# A minibinder against the Campylobacter fetus sugar O-acyltransferase

The binder covers two neighbouring features of the Campylobacter fetus sugar O-acyltransferase: a patch of aromatic and aliphatic side chains with a polar rim, and the exposed edge of a beta strand. The binder, 63 residues long, lays its helices over the patch and pairs a strand with the edge. All structures and binding effects described here come from computation, not measurement.

Target sequence: MEKFISYLLIKFSNHICIRYRRWIAMHYPNKDVRLHFWKISRVQIGDNSEAAMGMHVIDDSDNEKCQLIIGKNVSIAAGATFVCCSEPSFSVNLKEISYVKENLIKKSTITIGDDTWIGANTTILPGVKIGKFCIIGAGSIVTKDVDDFSIAVGVPAKVIRKLKLTSSNKMYNYE

Starting binder: SEDEEVINLKSEEDEKKLKKILKKILGIPEDDDGNEDFNRFHKSLVKKARKNSQEVTIEPEED

The two are predicted to dock like this:
């Protein structure tokens, strides 16, 4: 039954609207079906990347400037949330306050570099750029860019370690 | 610096040392080999470093 349902979903995926494509991408048990539906729902995902169940993307389908872009060989653990768009929807008076309008409403693309691991139940805020070969610890809230080769954890996430790859010329002196 | 750890990835023992250190930083038990996301990350890091004949240094970040 599941294999047949998976086949039909893939075969007729172009007839499914973006909102339902994303619901399937978030909830469907088969990882290849999830990945397929993310890729056809305005999320860019590079080769050999995986998105676990419960990945959540908060964006504005009418705003091409707030996208999620995921590189190659990325691991996204369960429940990660990418907030590309943040604004008060029903707070009409709050939205008219200059400070809120100018500083707190954010719609911006999130970028995840190649070979990065996004831990379970993380939240990534609008406009954040996470570099390549990074680890974002489970449960973290990432509010600022994370440079390549960094391990960041916490609320708000802070870099606790850097990974440096250097030529091994001097290491022979330690043997 | 005494907080720096430098690992040349010439042997299987060096790979195990890198894996042990990363697990310690991430709070993963040493005997837990079932974390697929960790295993993928570690494998990719080792592959990249070996391809370029590089060593891995793990440095603490200042406040």
């Amino acid at each position: 039954m599941e294999k047949f349902i998976s086949y039909l979903l893939i075969k007729f995926s172009n007839h499914i609207c973006i909102r339902y494509r994303r619901w399937i991408a978030m909830h469907y048990p088969n990882k290849d079906v999830r990945l397929h539906f993310w890729k056809i729902s305005r999320v860019q995902i590079g080769d050999n990347s995986e998105a676990a169940m419960g990945m959540h993307v908060i964006d504005d389908s009418d705003n091409e400037k707030c996208q999620l872009i995921i590189g190659k060989n990325v691991s996204i653990a369960a429940g990660a949330t990418f907030v590309c768009c943040s604004e008060p929807s029903f707070s009409v008076n709050l939205k008219e306050i200059s400070y809120v309008k100018e500083n707190l409403i954010k719609k911006s693309t999130i970028t995840i570099g190649d070979d990065t691991w996004i831990g379970a139940n993380t939240t990534i805020l609008p406009g954040v750029k996470i570099g390549k070969f990074c680890i974002i610890g489970a449960g973290s809230i990432v509010t600022k860019d994370v440079d390549d080769f960094s391990i960041a954890v916490g609320v708000p996430a802070k870099v606790i370690r850097k990974l440096k790859l250097t030529s091994s010329n001097k290491m022979y002196n330690y043997e | 610096s005494e907080d720096e750890e430098v690992i040349n990835l010439k042997s299987e023992e060096d790979e195990k040392k890198l894996k042990k250190i990363l697990k310690k930083i991430l709070g993963i038990p040493e005997d837990d080999d079932g974390n697929e996301d960790f295993n993928r990350f570690h494998k990719s890091l080792v592959k990249k470093a070996r391809k370029n004949s590089q060593e891995v240094t793990i440095e603490p970040e200042e406040d």

Each variant is built on, and compared with, the working design, meaning the best so far. Changes always refer to binder residues.

## The helix face and the paired strand

The first variant pairs Leu26Ala in helix 1 with Asp37Ser in helix 2, and computed binding goes down. Leu26 touches target Trp117 and Ile135, whereas alanine reaches only Trp117. Ser37 adds a hydrogen bond to that tryptophan, but binder Phe41 loses target Leu163. Thinner hydrophobic packing may outweigh the new bond, and the starting design stays.

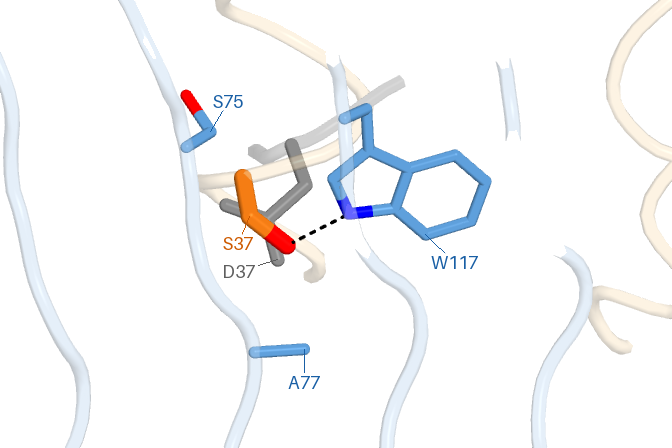
Asp37Ser beside target Ser75, Ala77 and Trp117, with the old side chain gray, the new one orange and the target blue. Throughout, dashed lines are the polar contacts of just the one model drawn; a bond that most other predictions lack is treated as absent in the text.

Glu55Arg in the strand and Glu61Val just beyond it are predicted to boost binding. Arg55 keeps the backbone pairing with target Thr166 and the contact with Ser168. Val61 retains target Val159 and Ile160 and adds Arg161. A compact nonpolar residue plausibly suits these aliphatic neighbours, though neither change is tested alone. Both enter the working design.

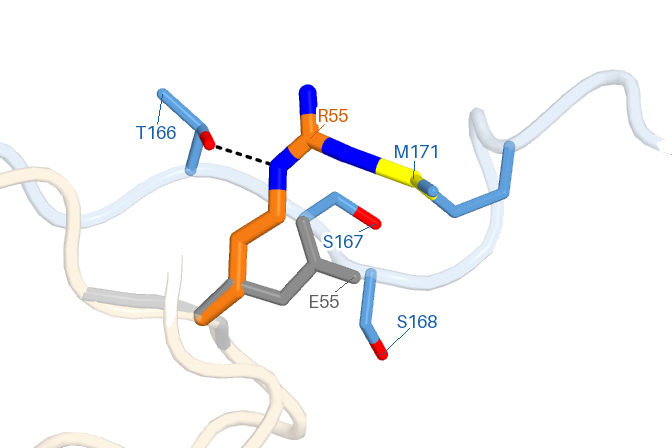
Glu55Arg beside target Thr166, Ser167, Ser168 and Met171.

Together, Phe41Tyr, Gln54Met and Glu59His are predicted to diminish binding. In helix 2, Tyr41 hydrogen-bonds to the backbone of target Phe133 but gives up Leu163. In the strand, Met54 lacks glutamine's bond to the target Leu165 backbone, and His59 loses the salt bridge to target Lys164. Any of these losses could contribute, and the variant is dropped.

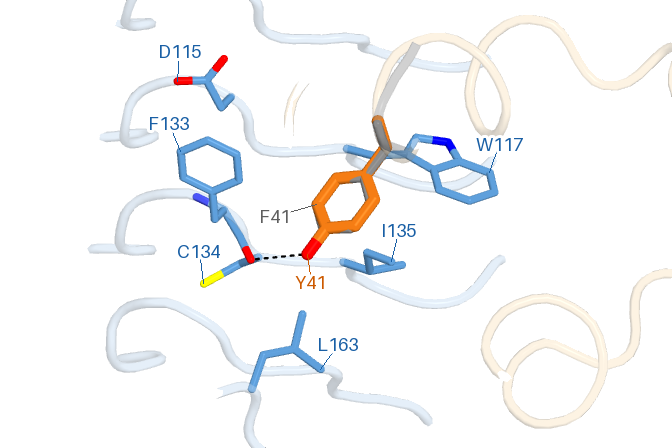
Phe41Tyr among target Trp117, Phe133, Ile135 and Leu163.

With Leu26Phe, Phe41Glu and Glu59Ile, computed binding goes down sharply. The binder cannot be placed reliably, so its new contacts are unknown. Phe41 normally sits among target Trp117, Phe133, Ile135 and Leu163, where burying a carboxylate should be costly. That is a likely cause, although the other changes may share the blame.

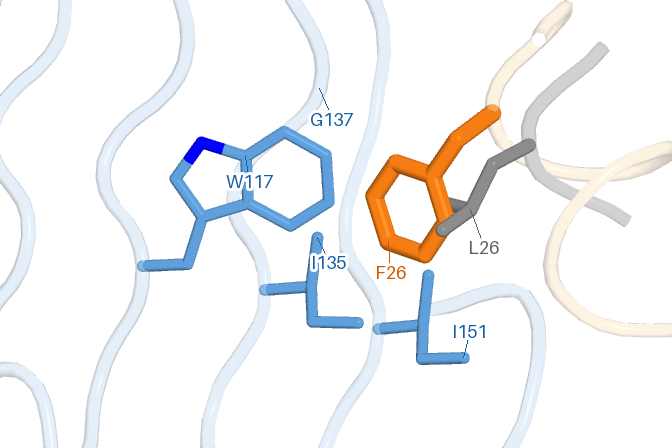
Leu26Phe, with the variant laid onto the earlier pose, near target Trp117, Ile135 and Ile151.

The combination of Glu2Gly, Asp31Glu and Thr57Ile is predicted to be advantageous. Loop positions 2 and 31 have no lasting contact with the target before or after. Ile57 keeps the backbone bond to target Lys164 and now rests against Thr166. Isoleucine is strand-friendly like threonine but offers more nonpolar surface, which may explain the gain, though indirect loop effects remain possible. All three changes are carried forward.

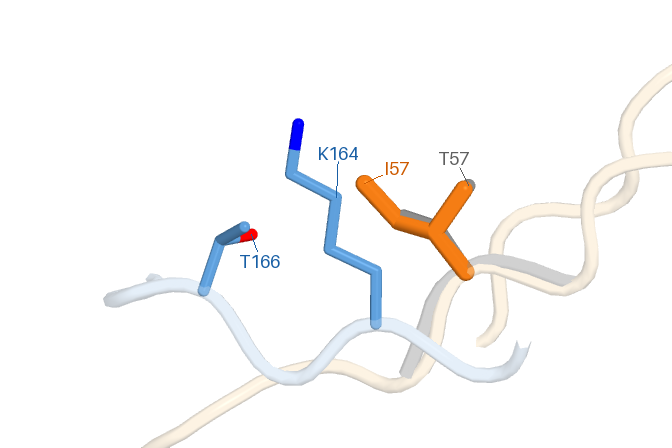
Thr57Ile beside target Lys164 and Thr166.

## The aromatic patch and its rim

Changing helix 2 through Asp37Gln, Arg40Thr and Phe41Lys is predicted to be severely damaging. No dependable complex emerges. In the working design, Asp37 lies against target Ser75 and Trp117, while Arg40 hydrogen-bonds to target Ser75 and the Asn48 backbone. Threonine is probably too short to reach that rim, and Lys41 would again bring charge into the hydrophobic patch.

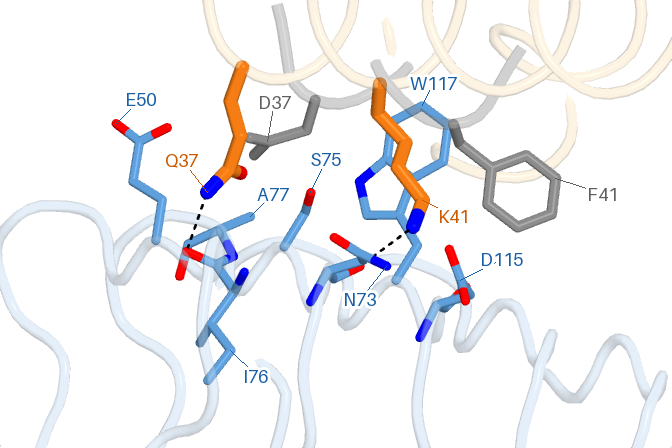
Phe41Lys and Asp37Gln near target Ser75, Asp115 and Trp117.

Leu26Tyr with the loop change Ser53Gln is predicted to diminish binding. Tyr26 keeps leucine's partners, reaches target Gly137 and bonds to the Ala138 backbone. Gln53 stays paired with target Ser168 but trades a further bond there for one to Asn169. The contacts do not readily explain the decline, though new hydrogen bonds need not repay the cost of displacing water.

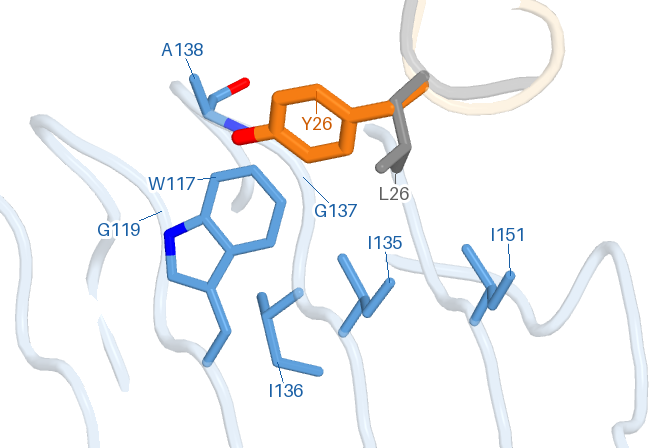
Leu26Tyr near target Trp117, Ile135, Gly137 and Ala138.

For Ser44Ile, Leu45Ile and Gln54His, computed binding goes down a long way. In helix 2, Ile44 replaces a hydrogen bond to target Asp115 with nonpolar contact, and Ile45 only grazes target Phe133, Leu163 and Leu165. His54 loses glutamine's hold on target Leu165 and Thr166. Loosening the helix and the strand at once may account for the size of the drop.

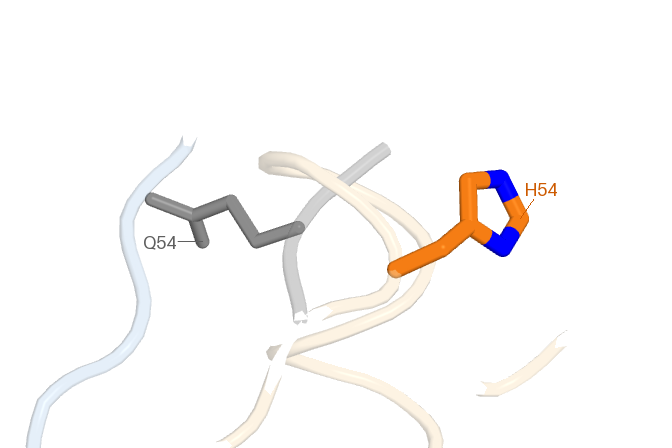
Gln54His, with the old binder laid onto the new pose and no target residue near enough to draw.

Asp37His and Lys48Leu, both in helix 2, are predicted to be tolerated, with little net effect. His37 adds target Ala77 to its Ser75 and Trp117 contacts, and Leu48 adds target Phe149 to Phe133 and Leu165. Binder Arg55 meanwhile loses its side-chain bond to target Thr166. The broader packing brings no overall gain, so the working design stands.

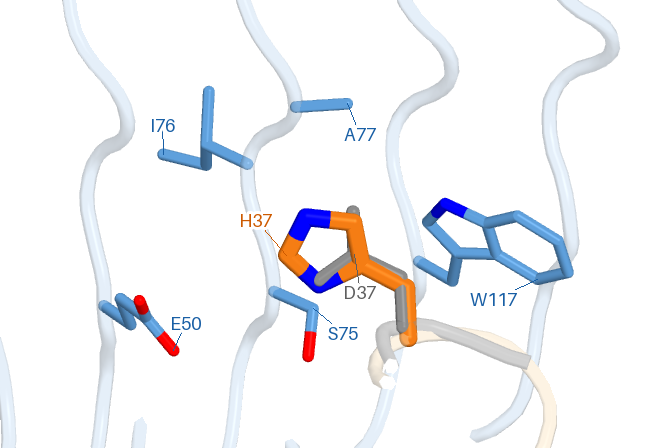
Asp37His beside target Ser75, Ala77 and Trp117.

## The flanks of the interface

A variant carrying Ile25Lys, Gln54Ala and Pro60Leu is predicted to diminish binding greatly. Ile25 in helix 1 lies against target Ile151 and Arg161, whereas lysine loses Ile151 and puts a positive charge near the arginine. Ala54 cannot make glutamine's bond to the target Leu165 backbone, while Leu60 touches Arg161 as proline does. Repulsion and the missing bond are both plausible causes.

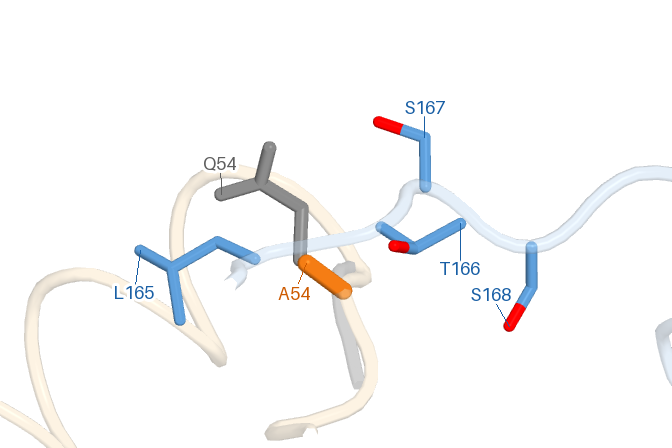
Gln54Ala beside target Leu165, Thr166, Ser167 and Ser168.

Arg40Lys, Ser53Asn and Gln54Asp leave computed binding about level. Lys40 still bonds to the target Asn48 backbone, exchanging Glu50 and Ser75 for Asn73, and Asn53 remains paired with target Ser168. Asp54 bonds to the backbone of target Ser167 instead of Leu165. These polar replacements seem to do similar jobs, but they are not adopted.

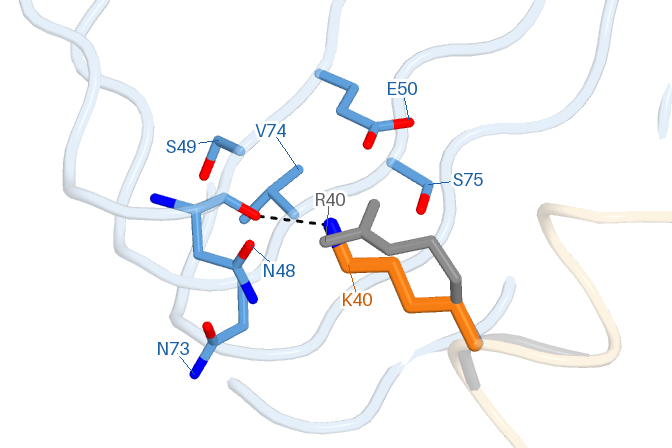
Arg40Lys near target Asn48, Glu50, Asn73 and Ser75.

When Phe38Val accompanies Lys48Leu in helix 2, the pair is predicted to be tolerated, without gain. Valine still touches target Trp117, and Leu48 again picks up target Phe149, while binder Asn35 slips off Trp117. Position 38 apparently does not require an aromatic ring. Neither change is kept.

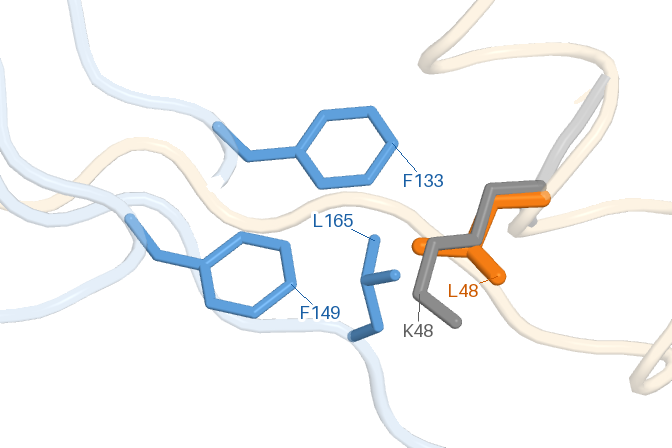
Lys48Leu among target Phe133, Phe149 and Leu165.

## The strand edge and the neighbouring helices

The adjacent strand changes Ile57Val and Ile58Gln are predicted to be highly damaging. The model gives no trustworthy bound arrangement. Ile58 ordinarily lies against target Arg161 and Leu163, and glutamine would put a polar amide there while removing a beta-branched side chain. That seems more disruptive than trimming Ile57 beside target Thr166, but the effects are not separated.

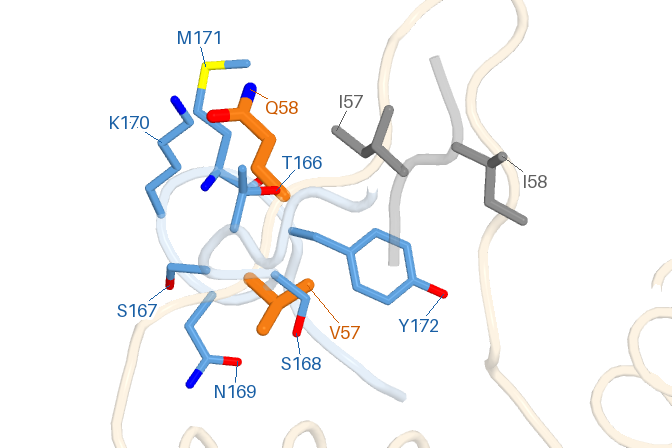
Ile57Val and Ile58Gln, with the variant laid onto the earlier pose and target Thr166 through Tyr172 drawn.

After Gln54Tyr, Ile58Val and Val61Glu, computed binding goes down. Tyr54 gains contact with target Ser167 but forfeits the bond to the Leu165 backbone. Val58 keeps isoleucine's partners with less bulk. Restoring Glu61 removes that position's contact with target Arg161, which fits a benefit from valine without proving it.

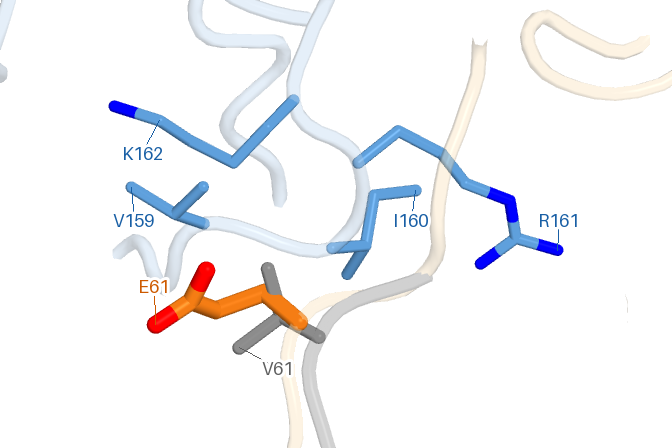
Val61Glu beside target Val159, Ile160, Arg161 and Lys162.

Lys10Phe, Arg55Asn and Glu59Gln are predicted to be damaging as a set. Phe10 loses the loop's contact with target Tyr174, Asn55 loses the side-chain bond to target Thr166, and Gln59 no longer lies against target Lys164. Both strand positions keep their backbone bonds, suggesting that side-chain reach and charge add something beyond pairing.

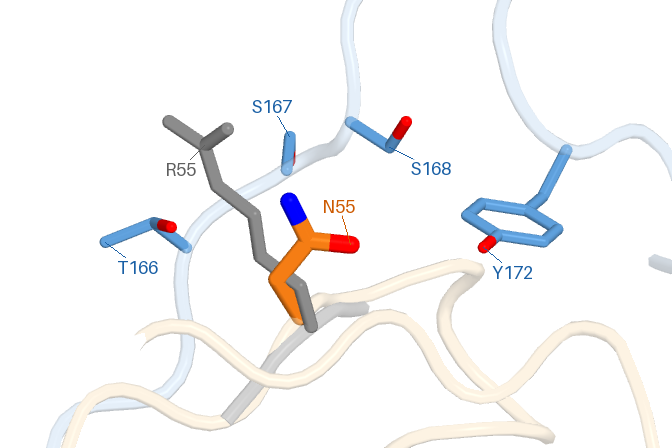
Arg55Asn near target Thr166, Ser168 and Tyr172.

Combining Arg40Lys, Ala49Arg and Ile58Phe sends computed binding steeply down. There is no reliable placement from which to read contacts. Lys40 appears in an earlier tolerated variant, so suspicion falls on the others. Ala49 in helix 2 only brushes target Leu165, and Ile58 fits against target Arg161 and Leu163. Bulkier residues at either site may crowd the interface or disturb the binder's fold.

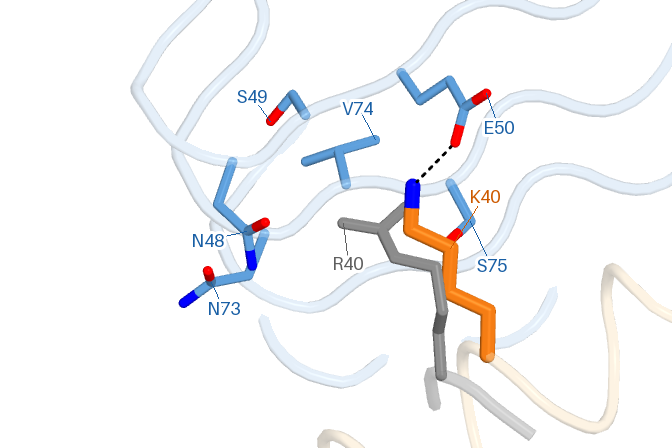
Arg40Lys beside target Asn48, Glu50, Val74 and Ser75.

With Leu26Val and Leu45Ile, computed binding is essentially unchanged. Val26 keeps target Ile135 but loses Trp117, while Ile45 extends from target Phe133 to Phe149 and Leu165. The two effects may offset each other, and Leu45Ile alone seems unlikely to explain the large drop in its earlier combination. The working design is retained.

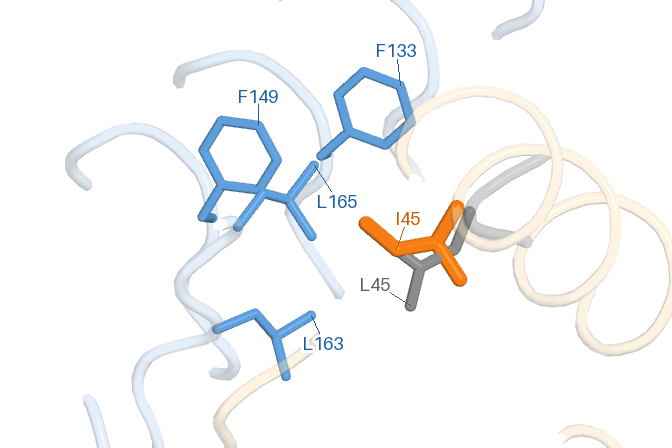
Leu45Ile among target Phe133, Phe149, Leu163 and Leu165.

## The whole interface

The best design overall carries Glu2Gly, Asp31Glu, Glu55Arg, Thr57Ile and Glu61Val. It is predicted to bind better than the start, with a confidently modelled interface.

Final binder: SGDEEVINLKSEEDEKKLKKILKKILGIPEEDDGNEDFNRFHKSLVKKARKNSQRVIIEPVED

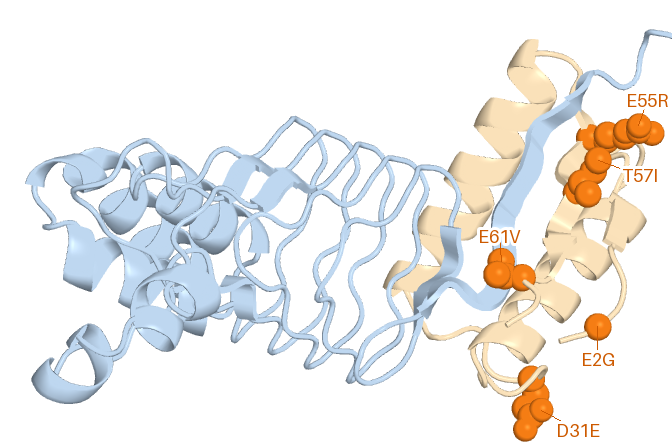
The final complex, with the target pale blue, the binder pale orange and side chains that differ from the start as orange spheres.

The predictions favor a binder strand paired along target Ile160 to Ser168, with beta-branched nonpolar residues at binder positions 57, 58 and 61. They also lean toward keeping Arg55 and Glu59, and toward a side chain at 54 that can bond to the target backbone. Over target Trp117, Phe133, Ile135 and Leu163, they favor binder Phe41 supported by medium-sized aliphatic residues at 26 and 45. At the rim, the favored design has Ile25, a long basic residue at 40 and serine at 44, while positions 37, 38 and 48 appear more flexible.

Because every variant combines changes, these preferences are inferences. The predictions argue most strongly against charge at binder position 41, polar or bulky replacements at 58, and a positive charge at 25 facing target Arg161.